Q: What is the starting design, and how does it sit on its target?

A: It is a nanobody against glutathione-specific gamma-glutamylcyclotransferase, and the predictions give it no reliable placement. All structures and outcomes here are computed, with no experiment behind them.

Q: These are the sequences, each numbered sequentially, with no antibody numbering scheme.

Target: MYPGEGTPKATWIFGYGSLVWRPDFEFAERRAGFLRDRARRFWQGSTDHRGVPGRPGRVVTLVPEAGALCFGTAYRLSEANRESVLVGLDYRERGGFTRERVPVYFCEEGRATGESVSAVLYVATEANSNYLGPATLENMARQISQSRGPSGPNVEYVIRLAEALREMGAEDDQVFALEARLHALD

Starting nanobody: QVKLQESGGGLVQPGGSLRLSCASSVPLLVLTEMGWYRQAPGKQRELVAGINNVGRTKYADSVKGRFTISRDDAKNTVFLQMNSLTTEDTAVYYCNARLLGVGESQDYWGQGTQVTVSS

The two are predicted to dock like this:
């Protein structure tokens, strides 16, 4: 018998960036949900997928913000996949992302169901060497419109995230405002 | 940073066999998928075989039954056993690995190893 084989606790991962539309791992369950008191902000620089060194793109992180809701997707990991996914994501922590456990409130078409789970997420803080911090909507849109990396243009990241949030009935002021500005710059 | 080093390519007669190796600079456990792609002159790079972090494999139709991908986690190495080779298998073979990312996953590529099937 394997040590620790009692009833295993489910492991949930919360995605608020590209994991919302492209998790890149197998999962047993997928649910829309939101965080409380956290805001999604395009304040993290990307030098390795949506930009290059010296010309970073902008991707999302989370910041504390009382009263805010941050919509995204919760994934329950399959038992077979659990260790590899967690080890791989923790390897990413060496690049300045911090692992946290937070409550995620499930929703359907943007409305809370009353159910919640404890989920793991990863966030870049001001300590991250690629953290860019706040900028005006116009400056962020301009930077995003001009940035490209190995994963493709930074514009695609915003468009895909906006589409995914819209499909789940979620609200997000910065994502949709950026989408609109990027279309106007087109 | 993930570095991949291929070996085992070479010249082989039709009907012969070769075994390619791809050594990873990081434990295979941190990679969600590894695989082999190939590119013949004048053609686009195509998937040959893949193996994910739970051991599930996939193969291009043209190599099913002839090629076998496998992994050895203790050696941080993925292998491609190629049997019953034909001239259509001549190509540069590239190892690929995918590192799972919080923002987005990252692909890494080896420099490639030449496989030539010729009489």
């Amino acid at each position: 018998m394997y040590p620790g084989e009692g009833t295993p606790k489910a492991t949930w991962i919360f995605g608020y960036g590209s994991l919302v539309w492209r998790p890149d791992f197998e999962f047993a369950e997928r649910r829309a949900g939101f965080l409380r008191d956290r805001a999604r902000r395009f304040w993290q620089g990307s030098t390795d997928h949506r930009g290059v060194p010296g010309r970073p793109g902008r991707v999302v992180t989370l910041v504390p913000e009382a009263g805010a809701l941050c919509f995204g997707t919760a994934y329950r990991l399959s038992e077979a996949n659990r260790e590899s996914v967690l080890v791989g994501l923790d390897y990413r922590e060496r690049g300045g992302f911090t692992r946290e456990r937070v409550p995620v409130y499930f929703c359907e078409e943007g409305r809370a169901t009353g159910e919640s789970v404890s989920a793991v997420l990863y966030v870049a803080t001001e300590a991250n060497s690629n953290y860019l911090g706040p900028a005006t909507l116009e400056n962020m849109a301009r930077q995003i419109s001009q940035s490209r990396g190995p994963s493709g243009p930074n514009v695609e990241y915003v468009i895909r995230l906006a589409e995914a949030l819209r499909e789940m009935g979620a609200e997000d002021d910065q994502v949709f405002a950026l989408e609109a500005r990027l279309h106007a710059l087109d | 940073q993930v570095k991949l080093q291929e070996s085992g390519g070479g010249l082989v007669q039709p009907g012969g066999s070769l075994r390619l190796s791809c050594a990873s600079s990081v434990p295979l456990l941190v990679l969600t998928e590894m695989g082999w792609y190939r590119q013949a002159p004048g053609k686009q790079r195509e998937l040959v075989a893949g193996i994910n972090n739970v051991g599930r494999t996939k193969y291009a139709d043209s190599v099913k039954g002839r090629f076998t991908i496998s992994r050895d986690d203790a050696k941080n190495t993925v292998f491609l056993q190629m049997n019953s080779l034909t001239t259509e298998d001549t190509a540069v073979y590239y190892c690929n690995a995918r590192l799972l990312g919080v923002g987005e996953s990252q692909d890494y590529w080896g420099q490639g190893t030449q496989v030539t099937v010729s009489s």

The first round puts isoleucine in place of Leu99 and arginine in place of Gly101, both in the nanobody's CDR3. What happens?

A: The pair is predicted to be deleterious. It shifts a side-chain branch and adds a positive charge, but neither version docks convincingly, so contacts cannot explain the result.

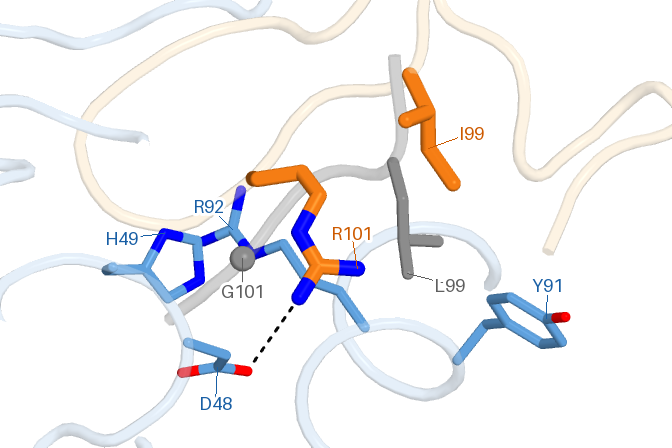
Isoleucine in place of Leu99 and arginine in place of Gly101, with old side chains gray, new ones orange, and target residues, including Tyr91 and Arg92, blue. Dashes in these pictures mark polar contacts in a single prediction; the text counts only contacts that most of the models share.

Q: What about glycine in place of Leu29, in CDR1?

A: That is predicted to be deleterious. Glycine removes a hydrophobic side chain and loosens the backbone, though without a dependable pose it is unclear whether either matters.

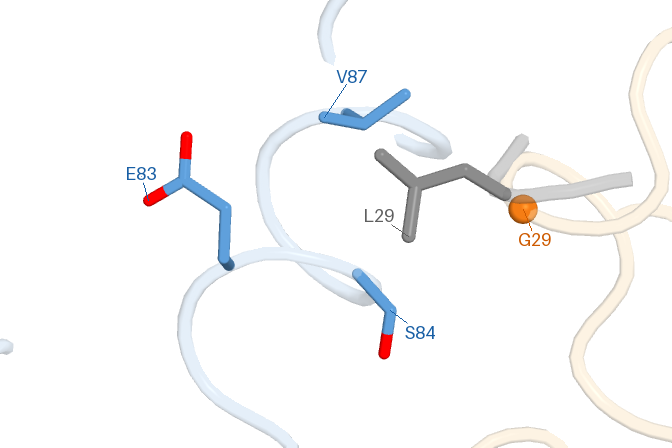
Glycine in place of Leu29, with target Glu83, Ser84 and Val87.

Q: And proline in place of Leu100 with glutamate in place of Gln106, both in CDR3?

A: Together they are predicted to be deleterious. The placement stays uncertain, and the effects of the rigid proline and the added charge cannot be separated.

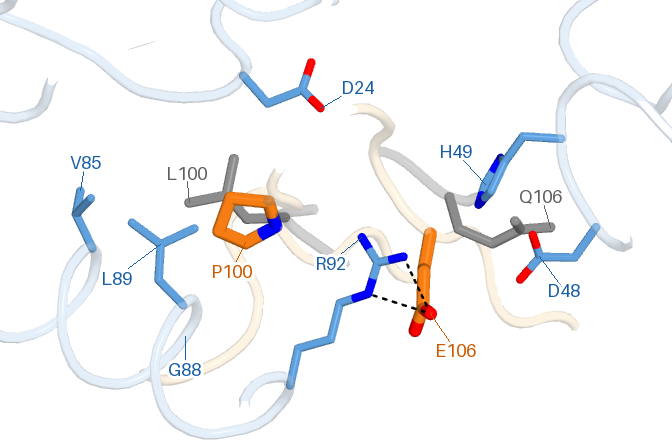
Proline in place of Leu100 and glutamate in place of Gln106, with target residues including Asp24, Leu89 and Arg92.

Q: How does leucine in place of Arg56, in CDR2, fare?

A: The prediction is deleterious. A positive charge gives way to a hydrophobic group, with no trustworthy contacts to interpret. The starting sequence remains the working design.

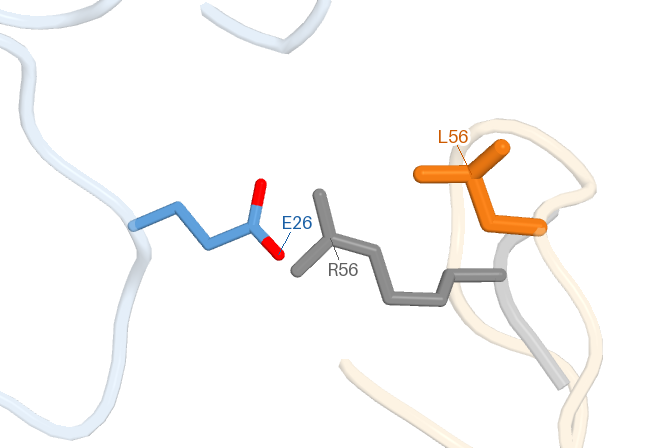
Leucine in place of Arg56, with target Glu26.

Q: What comes of tyrosine in place of Gly103 and glycine in place of Glu104, in CDR3?

A: This pair is predicted to be beneficial and becomes the working design. A credible pose now appears. Tyr103 rests against the target's Gln44, His49, Val59 and Phe97 and hydrogen-bonds to the backbone of Val60, while the backbones of both new residues bond to target Ser18. Tyrosine suits such a mixed site, offering a ring for packing and a polar tip, and glycine may let the loop turn. This round cannot divide the credit.

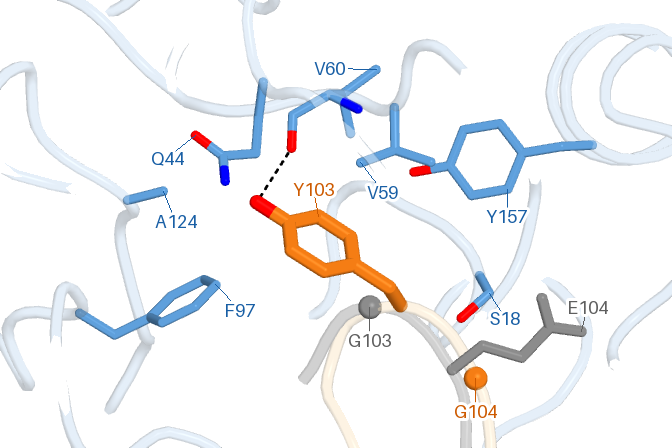
Tyrosine in place of Gly103 and glycine in place of Glu104, with target residues including Ser18, Gln44, Val59, Val60 and Phe97.

Q: What does histidine in place of Asn52, in CDR2, do?

A: It is predicted to be deleterious. Asn52 hydrogen-bonds to Glu26 in a target loop, and with histidine the whole pose becomes uncertain. The larger ring may fit poorly where the small amide sits.

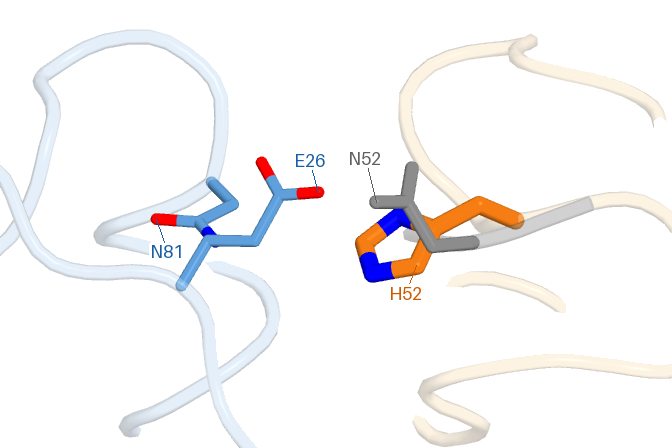
Histidine in place of Asn52, with target Glu26 and Asn81.

Q: And glycine in place of Val54, in the same loop?

A: This substitution is predicted to be deleterious. Valine nestles against the target's Ala80 and Asn81, whereas glycine only grazes Asn81. The nanobody's neighbouring Asn53 also loses its hydrogen bond to Asn81, so the valine probably steadies this stretch as well as filling space.

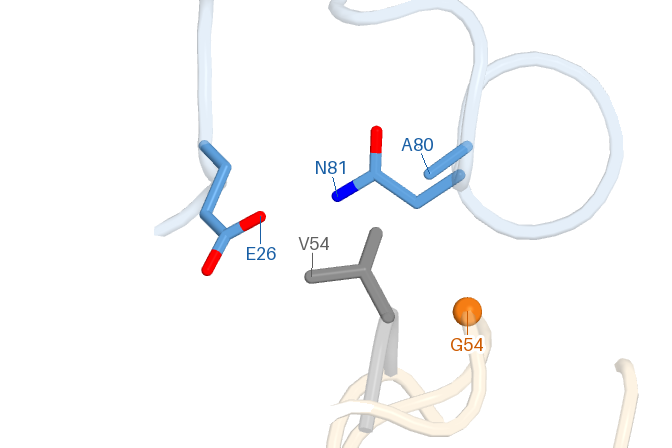
Glycine in place of Val54, with target Glu26, Ala80 and Asn81.

Q: Suppose the round combines leucine in place of Val54 with proline in place of Leu100?

A: The combination is predicted to be strongly deleterious, and no reliable pose remains. In the working design, Val54 meets target Ala80 and Asn81, and Leu100 lies against target Asp24, Phe25 and Leu89. Leucine may be too long for the first site, or proline too short and rigid for the second.

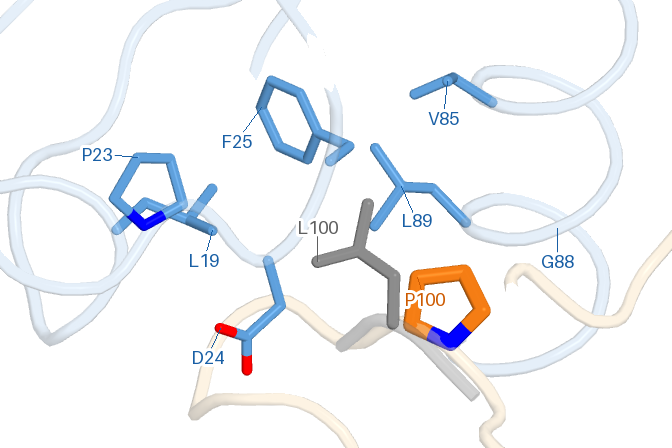
Proline in place of Leu100, with target residues including Asp24, Phe25 and Leu89.

Q: What about alanine in place of Val30, in CDR1, with aspartate in place of Leu100?

A: These are predicted to be highly deleterious. Val30 leans on Tyr91 of a target helix, and alanine offers less surface. Aspartate would bring a negative charge to Leu100's largely hydrophobic site, beside the target's acidic Asp24. Either could explain why the placement becomes doubtful.

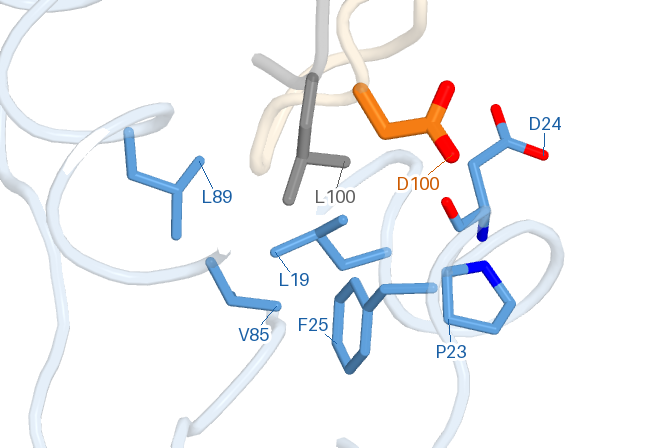
Aspartate in place of Leu100, laid onto the earlier design's pose, with target residues including Asp24, Phe25 and Leu89.

Q: How does tyrosine in place of Leu99 turn out?

A: On its own it is predicted to be strongly deleterious. Leu99 fits against the target's Tyr91 and Arg92, and the variant has no settled pose. The space along this helix seems to suit leucine's shape better than a long, flat ring.

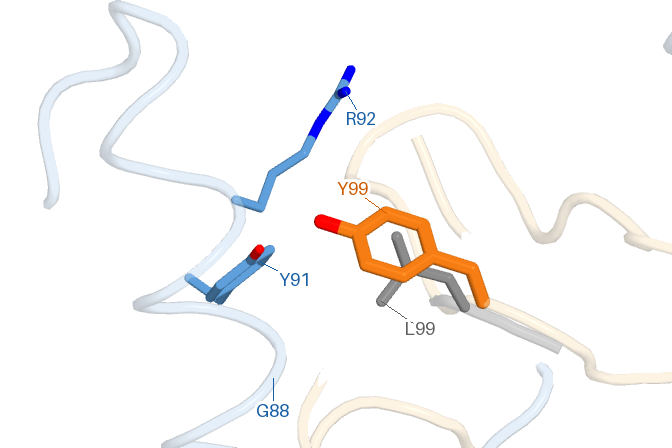
Tyrosine in place of Leu99, with target Gly88, Tyr91 and Arg92.

Q: And glutamine in place of Val30 with methionine in place of Gly101?

A: The predicted effect is severely deleterious, and the docking again becomes unreliable. Glutamine puts a polar group where valine meets target Tyr91. Gly101 just brushes target Leu19, Leu89, Arg92 and Glu93, so a methionine there might crowd them. Neither substitution can be singled out.

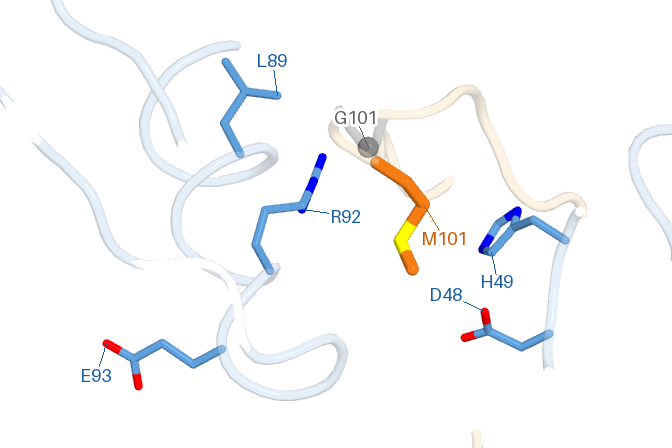
Methionine in place of Gly101, with target residues including Leu89, Arg92 and Glu93.

Q: What follows from threonine in place of Val54 and lysine in place of Leu100?

A: This pair is predicted to be strongly deleterious, leaving no credible pose. Threonine keeps valine's shape but adds polarity beside target Ala80, and lysine brings charge toward target Phe25 and Leu89. Proline, aspartate and lysine at position 100 all accompany setbacks, which suggests a preference for leucine, though each comes with a second substitution.

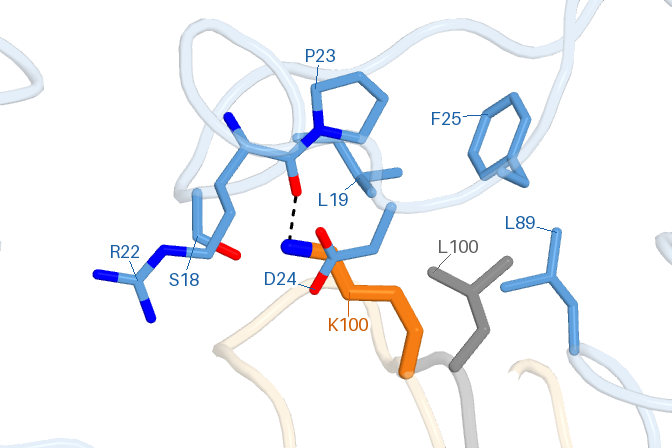
Lysine in place of Leu100, with target residues including Asp24, Phe25 and Leu89.

Q: What is the result of aspartate in place of Gln106?

A: It is predicted to be strongly beneficial and joins the working design. Glutamine hydrogen-bonds to the target's Arg92. Aspartate forms a salt bridge with that arginine, sits snugly against it and adds a hydrogen bond to target His49. This apparently outweighs the loss of the backbone bonds from the nanobody's Tyr103 and Gly104 to Ser18. The earlier glutamate here came with Pro100 in an unsettled design, so it says little about charge.

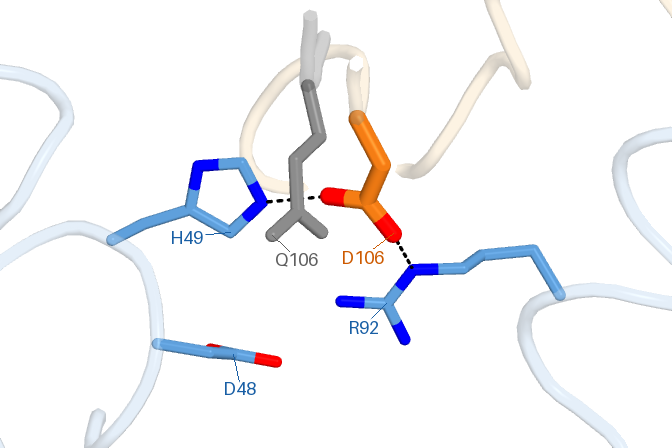
Aspartate in place of Gln106, with target Asp48, His49 and Arg92.

Q: What about serine in place of Asn53, in CDR2, with isoleucine in place of Val102, in CDR3?

A: Both carry forward, as the pair is predicted to be beneficial. Serine keeps asparagine's hydrogen bond to target Ser84, with less packing. Isoleucine keeps valine's backbone bonds to target Ser18 and Glu93 and its contacts with Glu93, Phe97 and Tyr122, and also reaches Leu19. Elsewhere, the nanobody's Leu100 gains target Val85, its Leu29 loses Val87, and its Asn52 no longer bonds to Glu26. Fuller hydrophobic packing is a plausible cause, but neither substitution is tested alone.

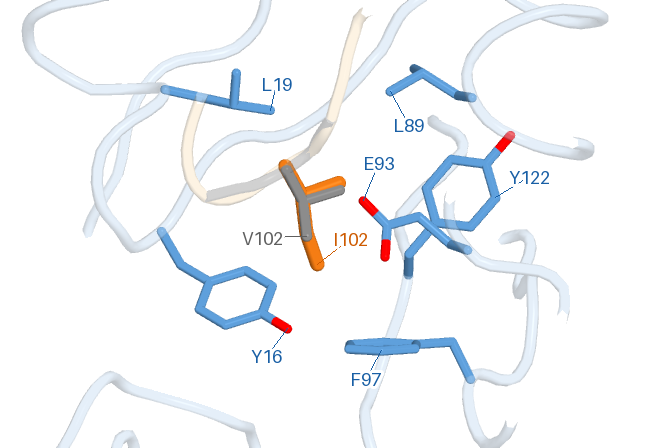
Isoleucine in place of Val102, with target residues including Leu19, Glu93, Phe97 and Tyr122.

Q: Does isoleucine in place of Leu29 make a difference?

A: It is predicted to be neutral, so the working design keeps leucine. Isoleucine gives up contact with target Glu83 but retains both the packing and the backbone hydrogen bond at Ser84, which may be what matters most here.

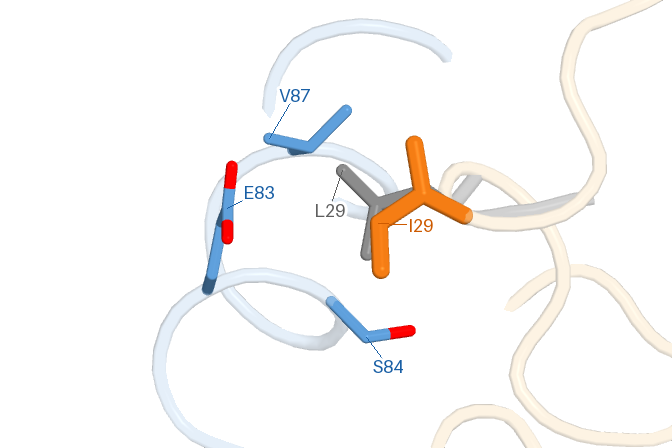
Isoleucine in place of Leu29, with target Glu83, Ser84 and Val87.

Q: And isoleucine in place of both Leu29 and Val30?

A: The prediction is again neutral, and neither is kept. Ile29 matches leucine's contacts with target Glu83 and Ser84, and Ile30 meets Tyr91 as valine does. This surface appears to tolerate similar hydrophobic side chains without rewarding the extra carbon.

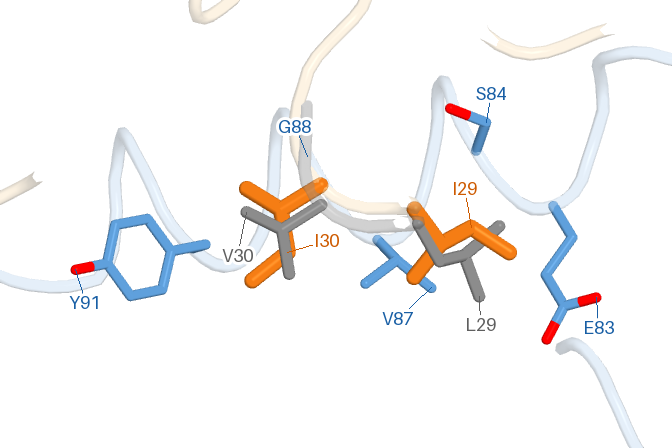
Isoleucine in place of Leu29 and Val30, with target residues including Glu83, Ser84 and Tyr91.

Q: What happens with isoleucine in place of Leu29 and glutamate in place of Gly104?

A: That is predicted to be strongly deleterious. Ile29 holds target Ser84 as it does alone, where it is neutral, so glutamate is the likely cause. Gly104's backbone hydrogen bond to target His49 gives way to a salt bridge with Arg22, contact with His49 and Ser151, and a hydrogen bond to Ser151. The nanobody's Tyr103 regains its bond to Ser18, but its Ile102 loses target Phe97. These contacts do not readily explain so large a drop; perhaps the loop needs glycine's flexibility to seat properly.

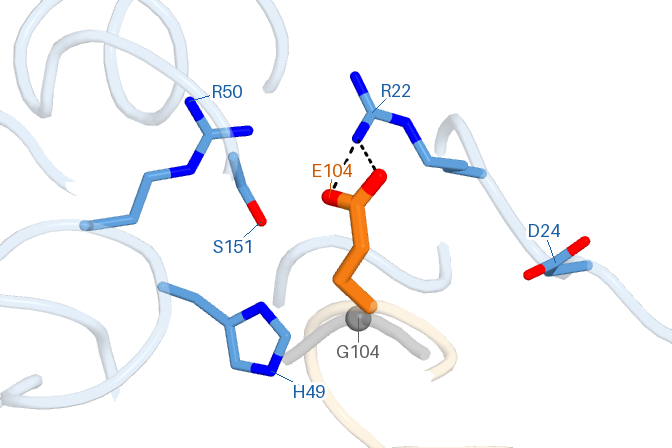
Glutamate in place of Gly104, with target residues including Arg22, His49 and Ser151.

Q: Which design is best overall?

A: The one carrying Ser53, Ile102, Tyr103, Gly104 and Asp106. It has a confidently modelled interface and is predicted to be far better than the start.

Its sequence is: QVKLQESGGGLVQPGGSLRLSCASSVPLLVLTEMGWYRQAPGKQRELVAGINSVGRTKYADSVKGRFTISRDDAKNTVFLQMNSLTTEDTAVYYCNARLLGIYGSDDYWGQGTQVTVSS

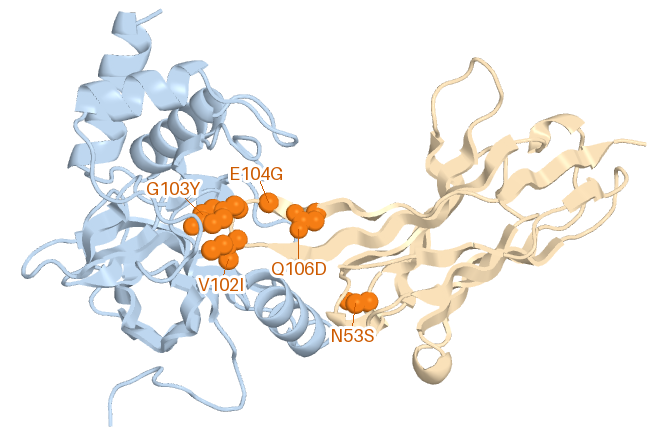
The whole final complex, with the target pale blue, the nanobody pale orange, and side chains that differ from the start as orange spheres.

Q: What does this target want from a binder?

A: The predictions favor an interface led by CDR3. They favor leucine at 99 against the target's Gly88, Tyr91 and Arg92, leucine at 100 by Phe25, Val85 and Leu89, and a branched hydrophobic residue at 102 among Leu19, Phe97 and Tyr122. Tyrosine at 103 reaches target Val59, Val60 and Phe97, with glycine beside it at 104. The clearest single gain is aspartate at 106, pairing with target Arg92 and His49, while the nanobody's Ser105 bonds to Asp24.

In the supporting loops, aliphatic residues at 26, 29 and 30 cover the target helix from Glu83 to Tyr91. A small polar residue at 53 bonds to target Ser84, valine at 54 meets Ala80 and Asn81, and arginine at 56 forms a salt bridge with Glu26.

The predictions disfavor glycine at 29 or 54, histidine at 52, leucine at 56, tyrosine at 99 and glutamate at 104, despite its new salt bridge. On the weaker evidence of paired substitutions, they also argue against charge or proline at 100, bulk at 101, and smaller or polar residues at 30.